The target is an ArsR/SmtB family transcription factor from Maritimibacter: MSLVQTFAALADPTRLALVSQLAGGPANVSELSEAHSLSQPAISKHLKVLEKAGLIETTVQGQTRPRKLVANNLQQVDLWLNAFRSLWDARLDRLGDFLDDGEDLQ

The starting design is a 94-residue helical minibinder: SNMMENFIEALKEEAEIAESKGQTNLAELLEELVEVMEEAANDPNATFEEVEKALDEFIERQKKKYGLEDEEEPLGTLEDIATMFKIAFVISRQ

The site is largely helical. Target Phe7, Leu10, Leu16, Val19, Leu74 and Val77 offer a nonpolar surface to the binder's fourth helix, while the target stretch from Trp88 to Asp100 mixes hydrophobic and charged side chains. All structures and binding effects described here are computed, not measured. Each round alters the best design so far, called the reference.

What happens with phenylalanine in place of Asp80, methionine in place of Ile87 and leucine in place of Ile91? In this fourth helix, Asp80 pairs with target Arg91, and the isoleucines rest on the nonpolar surface.

Prediction: Binding is predicted to stay about the same, so the reference stands. The pose shifts, bringing Met87 to target Val19 and Leu91 to target Leu69, Ala71 and Leu74. Phe80 reaches target Leu16, perhaps offsetting its lost salt bridge.

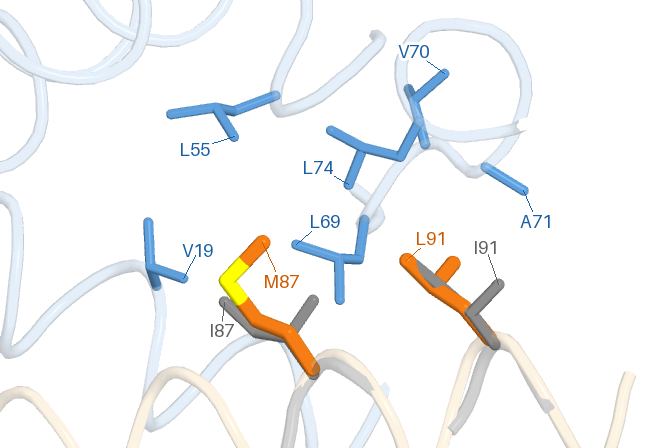
Met87 and Leu91 near target Val19 and Leu74, with the old binder laid onto the new pose (old side chains gray, new orange, target residues blue). Here and below, any dashes link polar atoms that lie close in one sampled model; the text goes by what most predictions agree on, which may be fewer bonds.

How about valine in place of Leu30 and glutamate in place of Ile81? Both old residues only graze target Leu92.

Prediction: The pair is predicted to impair binding and is dropped. No reliable pose emerges, possibly because glutamate puts a charge beside hydrophobic target residues.

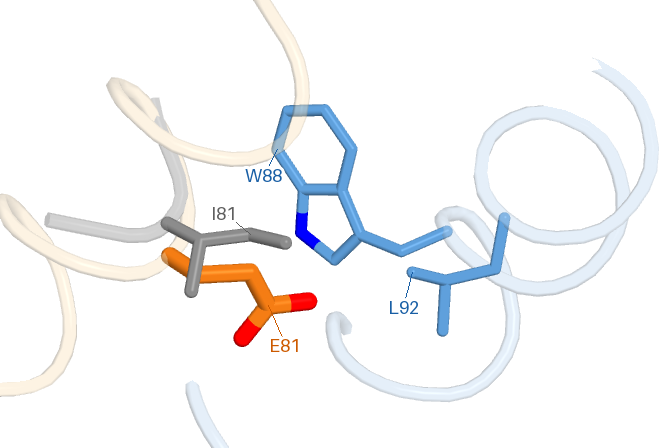
Glutamate in place of Ile81, with target Trp88 and Leu92.

What follows from isoleucine in place of Leu26 and asparagine in place of Glu71? Leu26, in the second helix, lies against target Leu95, Gly96 and Leu99; loop residue Glu71 touches target Phe98.

Prediction: Both together are predicted to be tolerated, leaving the reference unchanged. Ile26 trades target Leu99 for Leu92, and Asn71 makes no lasting contact. Backbone hydrogen bonds to target Asp100 disappear, though binder Leu78 meeting target Leu95 may compensate.

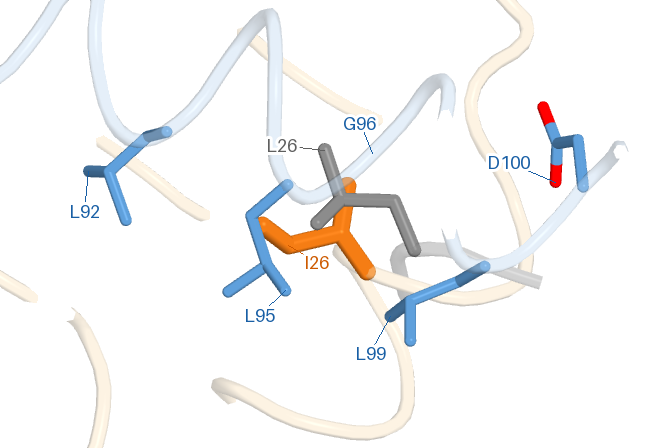
Isoleucine in place of Leu26, with target Leu92, Leu95 and Leu99.

What of leucine in place of Glu13, with arginine in place of both Leu26 and Ile87? Glu13 skims target Arg85, Leu26 meets target Leu95 and Leu99, and Ile87 contacts target Phe7, Leu10 and Leu16.

Prediction: This round comes out far behind in the prediction and is discarded. The binder cannot be placed with confidence, probably because two hydrophobic contacts become charged.

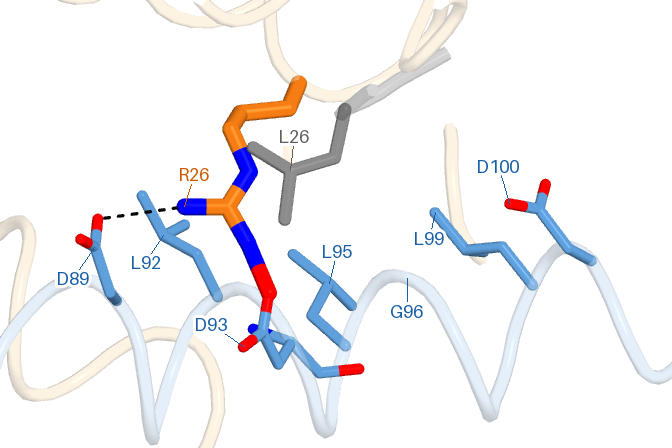
Arginine in place of Leu26, with target Leu92, Leu95 and Leu99.

How do leucine in place of Met3, glycine in place of Asn25 and isoleucine in place of Val90 fare? Met3 touches target Val77, Asp78 and Leu81; Asn25 hydrogen-bonds to target Leu99's backbone; Val90 covers target Leu16, Val19 and Ser20.

Prediction: They come out level in the prediction and are not adopted. Each new residue touches less of the target, with Gly25 keeping only a backbone bond to target Asp100. Added packing elsewhere may balance this.

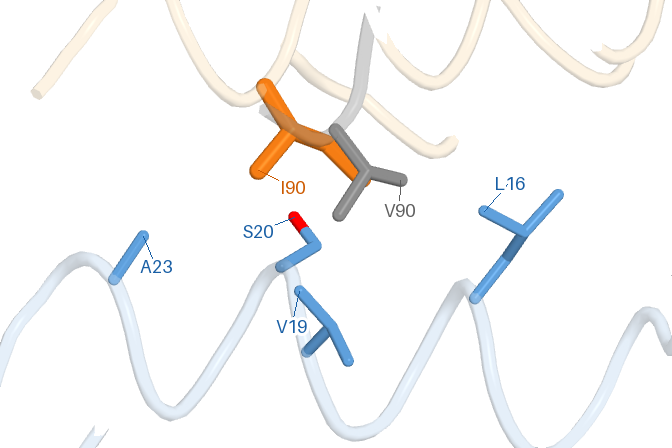
Isoleucine in place of Val90, with target Leu16, Val19 and Ser20.

What about serine in place of Met3, glutamine in place of Glu14 and phenylalanine in place of Leu26? Met3 lies against target Asp78, Glu14 sits near target Asp89 and Leu92, and Leu26 meets target Leu95, Gly96 and Leu99.

Prediction: The trio is predicted to improve binding and becomes the reference. Ser3 hydrogen-bonds to target Asp78, Gln14 removes a like-charge pairing, and Phe26 adds target Leu92 to leucine's contacts. Any of these could outweigh a lost salt bridge between binder Lys21 and target Asp93.

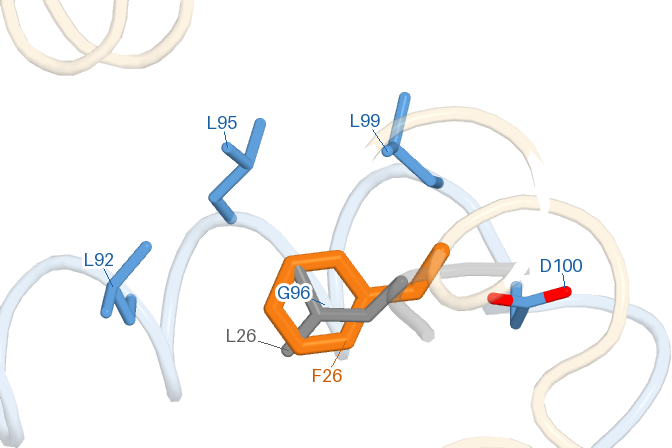
Phenylalanine in place of Leu26, with target Leu92, Leu95 and Leu99.

What results from arginine in place of Gln23 and Ile81, plus lysine in place of Thr24? Gln23 hydrogen-bonds to target Asp97, Thr24's backbone bonds to target Asp100, and Ile81 now leans on target Leu92.

Prediction: The set is predicted to diminish binding sharply and is dropped. No dependable pose is found. Positive charges might suit the aspartates, so Arg81, in nonpolar surroundings, is the likelier problem.

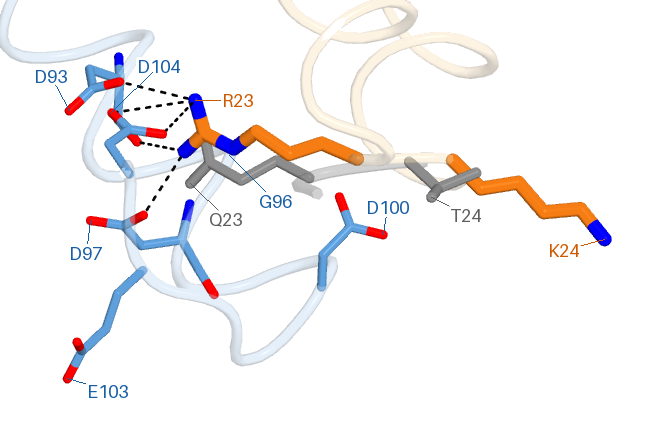
Arg23 and Lys24 substitutions, with target Asp93, Asp97 and Asp100.

And arginine in place of Gln23, aspartate in place of Glu73 and isoleucine in place of Val90? The old residues contact target Asp97, Arg94 and the Leu16 patch, respectively.

Prediction: This variant comes out behind in the prediction, so the reference holds. Arg23 forms salt bridges with target Asp93 and Asp97, and Asp73 retains the one to target Arg94. However, binder Ile90 and Phe48 both lose target Leu16, which may cost more.

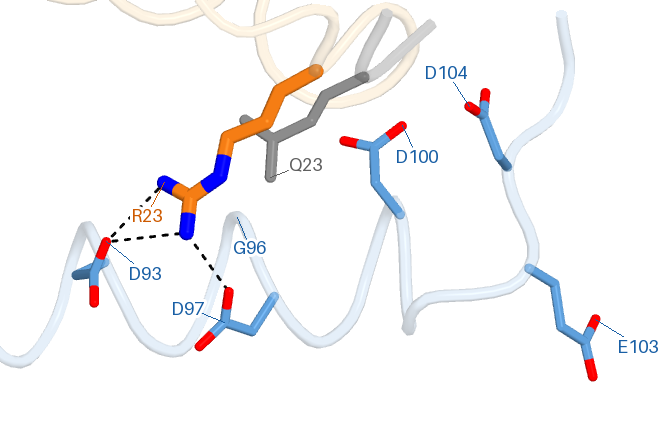
Arginine in place of Gln23, with target Asp93 and Asp97.

What happens with arginine in place of Ile81 and leucine in place of Gln94? Ile81 touches target Leu92, and Gln94, at the binder's tip, now touches target Leu74.

Prediction: The pair is predicted to be very damaging and is set aside. There is no trustworthy pose to inspect, but charge at binder position 81 is again suspect.

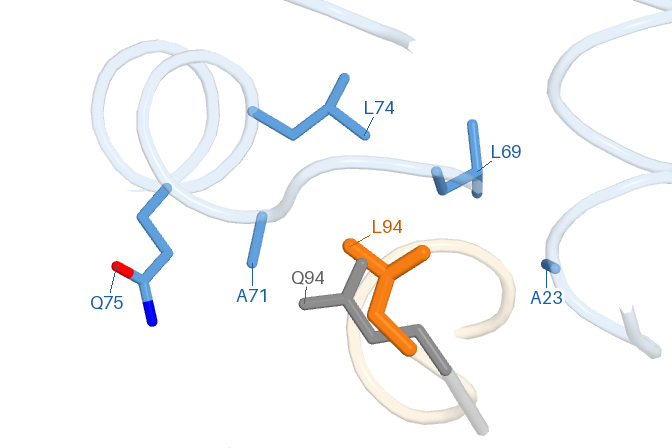
Leucine in place of Gln94, with target Ala23 and Leu74.

How does the design respond to arginine in place of Gln23, lysine in place of Thr24 and isoleucine in place of Val90? Gln23 and Thr24 engage target Asp100, while Val90 covers target Leu16, Val19 and Ser20.

Prediction: These are predicted to impair binding and are not kept. Arg23 again bridges target Asp93 and Asp97, and Lys24 and Ile90 preserve the earlier contacts. Packing lost elsewhere, on target Ala11, Leu16 and Leu81, may be responsible.

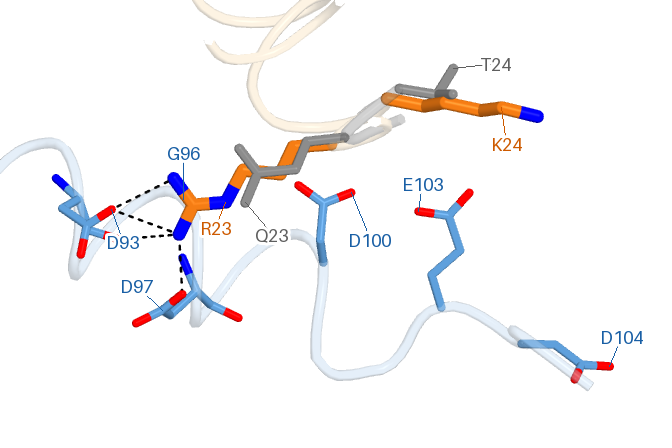
Arg23 and Lys24 substitutions beside target Asp93, Asp97 and Asp100.

What of tyrosine in place of Phe7 and Leu30, with lysine in place of Asp80? Of these binder residues, only Asp80 has a steady target partner, Arg91.

Prediction: The round falls far behind in the prediction and is discarded. Its pose is uncertain. Lys80 would plausibly repel target Arg91, and the tyrosines might disturb the binder's fold.

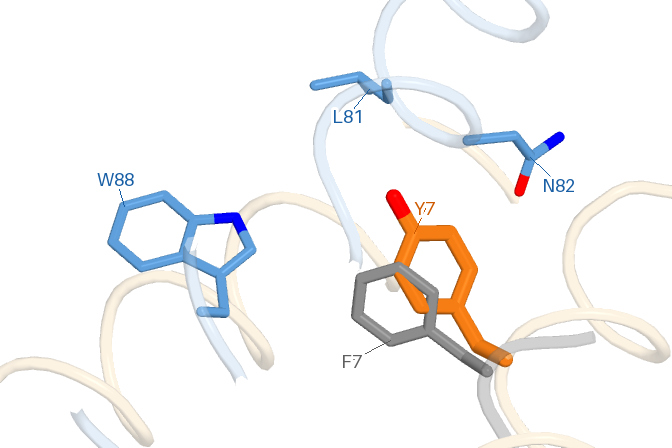
Tyrosine in place of binder Phe7, with target Leu81, Asn82 and Trp88.

What does tryptophan do in place of both Thr83 and Met84? Thr83 touches target Ala11, and Met84 touches target Leu81 and Trp88.

Prediction: The pair is predicted to diminish binding, and the reference stays. Trp83 adds target Leu10 and Leu16, but Trp84 loses target Trp88. The rings may be too bulky for a close fit.

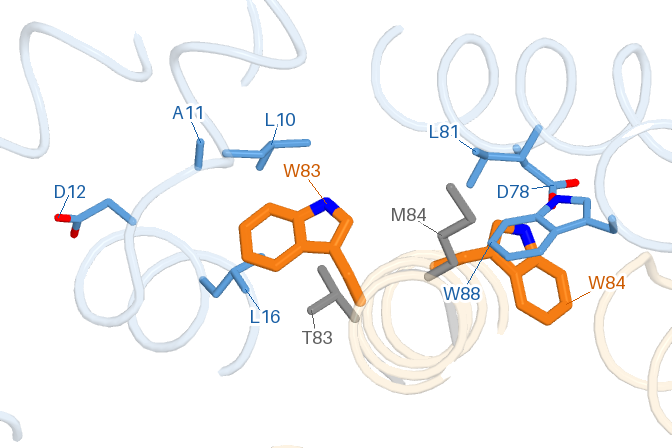
Trp83 and Trp84 substitutions, with target Ala11, Leu81 and Trp88.

How about methionine in place of binder Phe7, isoleucine in place of Val90 and leucine in place of Gln94? Phe7 has no lasting target contact, Val90 covers the target's Leu16 patch, and Gln94 touches target Leu74.

Prediction: The combination is predicted to boost binding greatly and becomes the reference. Leu94 spans target Ala23 and Leu74, Ile90 keeps valine's partners, and Met7 still makes no steady contact. A more hydrophobic tip is a reasonable explanation, though no substitution is isolated.

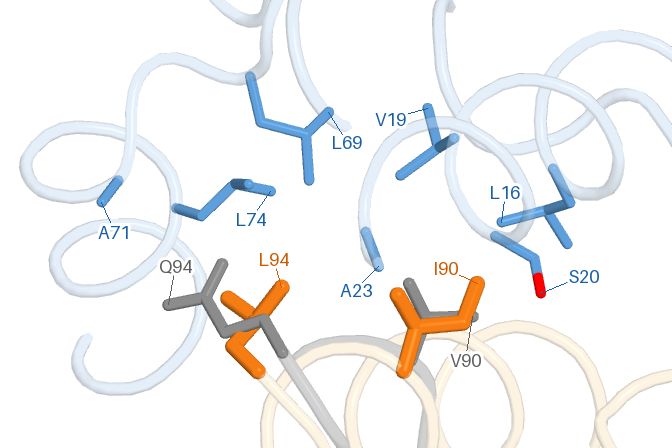
Ile90 and Leu94 substitutions, with target Leu16, Ala23 and Leu74.

What follows from arginine in place of just Gln23 and Ile81? Here Gln23 contacts target Asp97 and Asp100, and Ile81 rests on target Trp88.

Prediction: This is predicted to be highly damaging and is dropped. Arg23 makes its salt bridges and Arg81 bonds to target Trp88's backbone, but binder Phe26 loses target Leu95. A hydrogen bond probably cannot repay burying a charge.

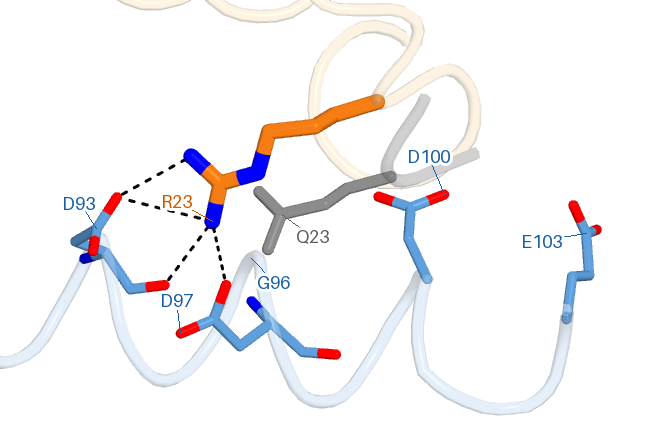
Arginine in place of Gln23, near target Asp93, Gly96 and Asp97.

What about phenylalanine in place of Met7, leucine in place of Met84 and glutamine in place of Leu94? Met7 lacks a steady target partner, Met84 meets target Phe7, Leu81 and Trp88, and Leu94 meets target Ala23 and Leu74.

Prediction: They are predicted to impair binding severely, so the reference remains. Leu84 retains methionine's partners, whereas Gln94 only brushes the target. This fits a preference for a hydrophobic tip, although the other substitutions may contribute.

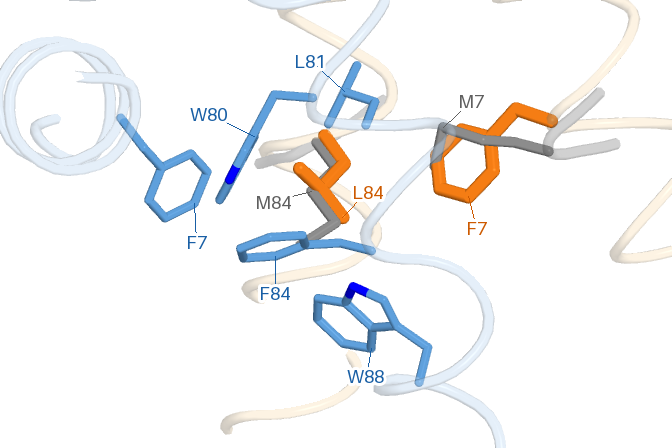
Binder Leu84 and Phe7 substitutions, with target Phe7, Leu81 and Trp88.

How do lysine in place of Ser3, glycine in place of Glu13 and tyrosine in place of Glu52 fare? Ser3 hydrogen-bonds to target Asp78, Glu13 now pairs with target Arg85, and Glu52 grazes target Pro13.

Prediction: They come out far behind in the prediction and are dropped. No convincing pose forms. Glycine removes a salt bridge and may loosen the first helix, while lysine may not reproduce serine's close hydrogen bonding.

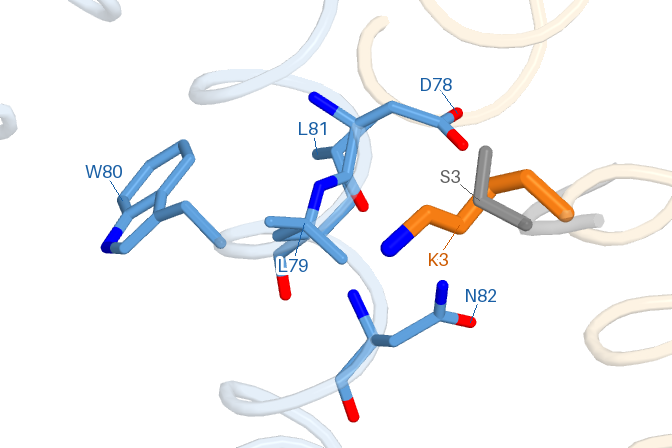
Lysine in place of Ser3, laid onto the earlier design's pose, with target Asp78 and Leu81.

What happens with isoleucine in place of Val34 and phenylalanine in place of Leu94? Val34, in the second helix, has no lasting target contact; Leu94 touches target Ala23 and Leu74.

Prediction: The pair is predicted to be advantageous and becomes the reference. Phe94 adds target Leu69 and Ala71, probably covering this nonpolar patch more fully, and binder Gln14 gains contacts with target Leu92 and Asp93. Ile34 stays off the interface but could act through the fold.

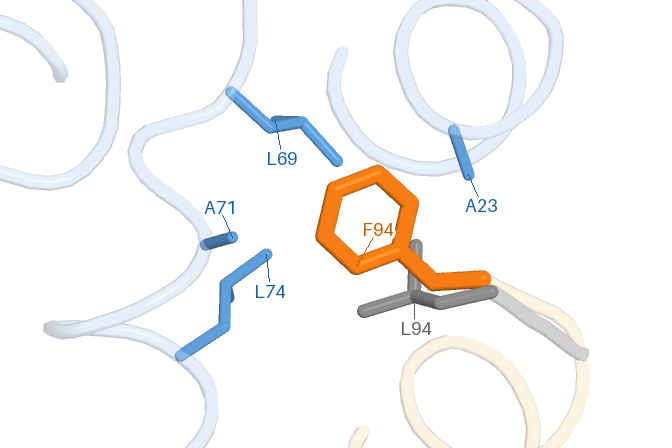
Phenylalanine in place of Leu94, with target Ala23, Leu69, Ala71 and Leu74.

The best design, far ahead of the start in the prediction, carries Ser3, Met7, Gln14, Phe26, Ile34, Ile90 and Phe94: SNSMENMIEALKEQAEIAESKGQTNFAELLEELIEVMEEAANDPNATFEEVEKALDEFIERQKKKYGLEDEEEPLGTLEDIATMFKIAFIISRF

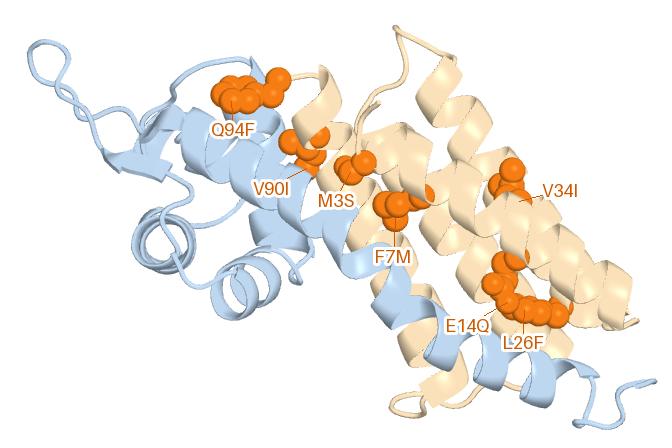
The final complex, with the target pale blue, the binder pale orange and the substituted side chains as orange spheres.

For this target, the predictions favor hydrophobic packing bordered by polar contacts. Phenylalanine suits binder position 26, against target Leu92, Leu95 and Leu99, and position 94, against target Ala23, Leu69, Ala71 and Leu74. Between them, binder Ile81, Met84, Ile87, Ile90 and Ile91 supply a face of medium-sized nonpolar side chains. At the edges, the favored design pairs Ser3 with target Asp78, Glu73 with target Arg94 and Asp80 with target Arg91. It also keeps binder position 14 neutral and offers the backbone of positions 24 to 26 to target Asp100.

Although the substitutions come in groups, the predictions argue consistently against charge at binder position 81 and against arginine at 23, despite its salt bridges. More tentatively, they disfavor arginine at binder positions 26 and 87, lysine at 3 or 80, glycine at 13, and paired tryptophans at 83 and 84.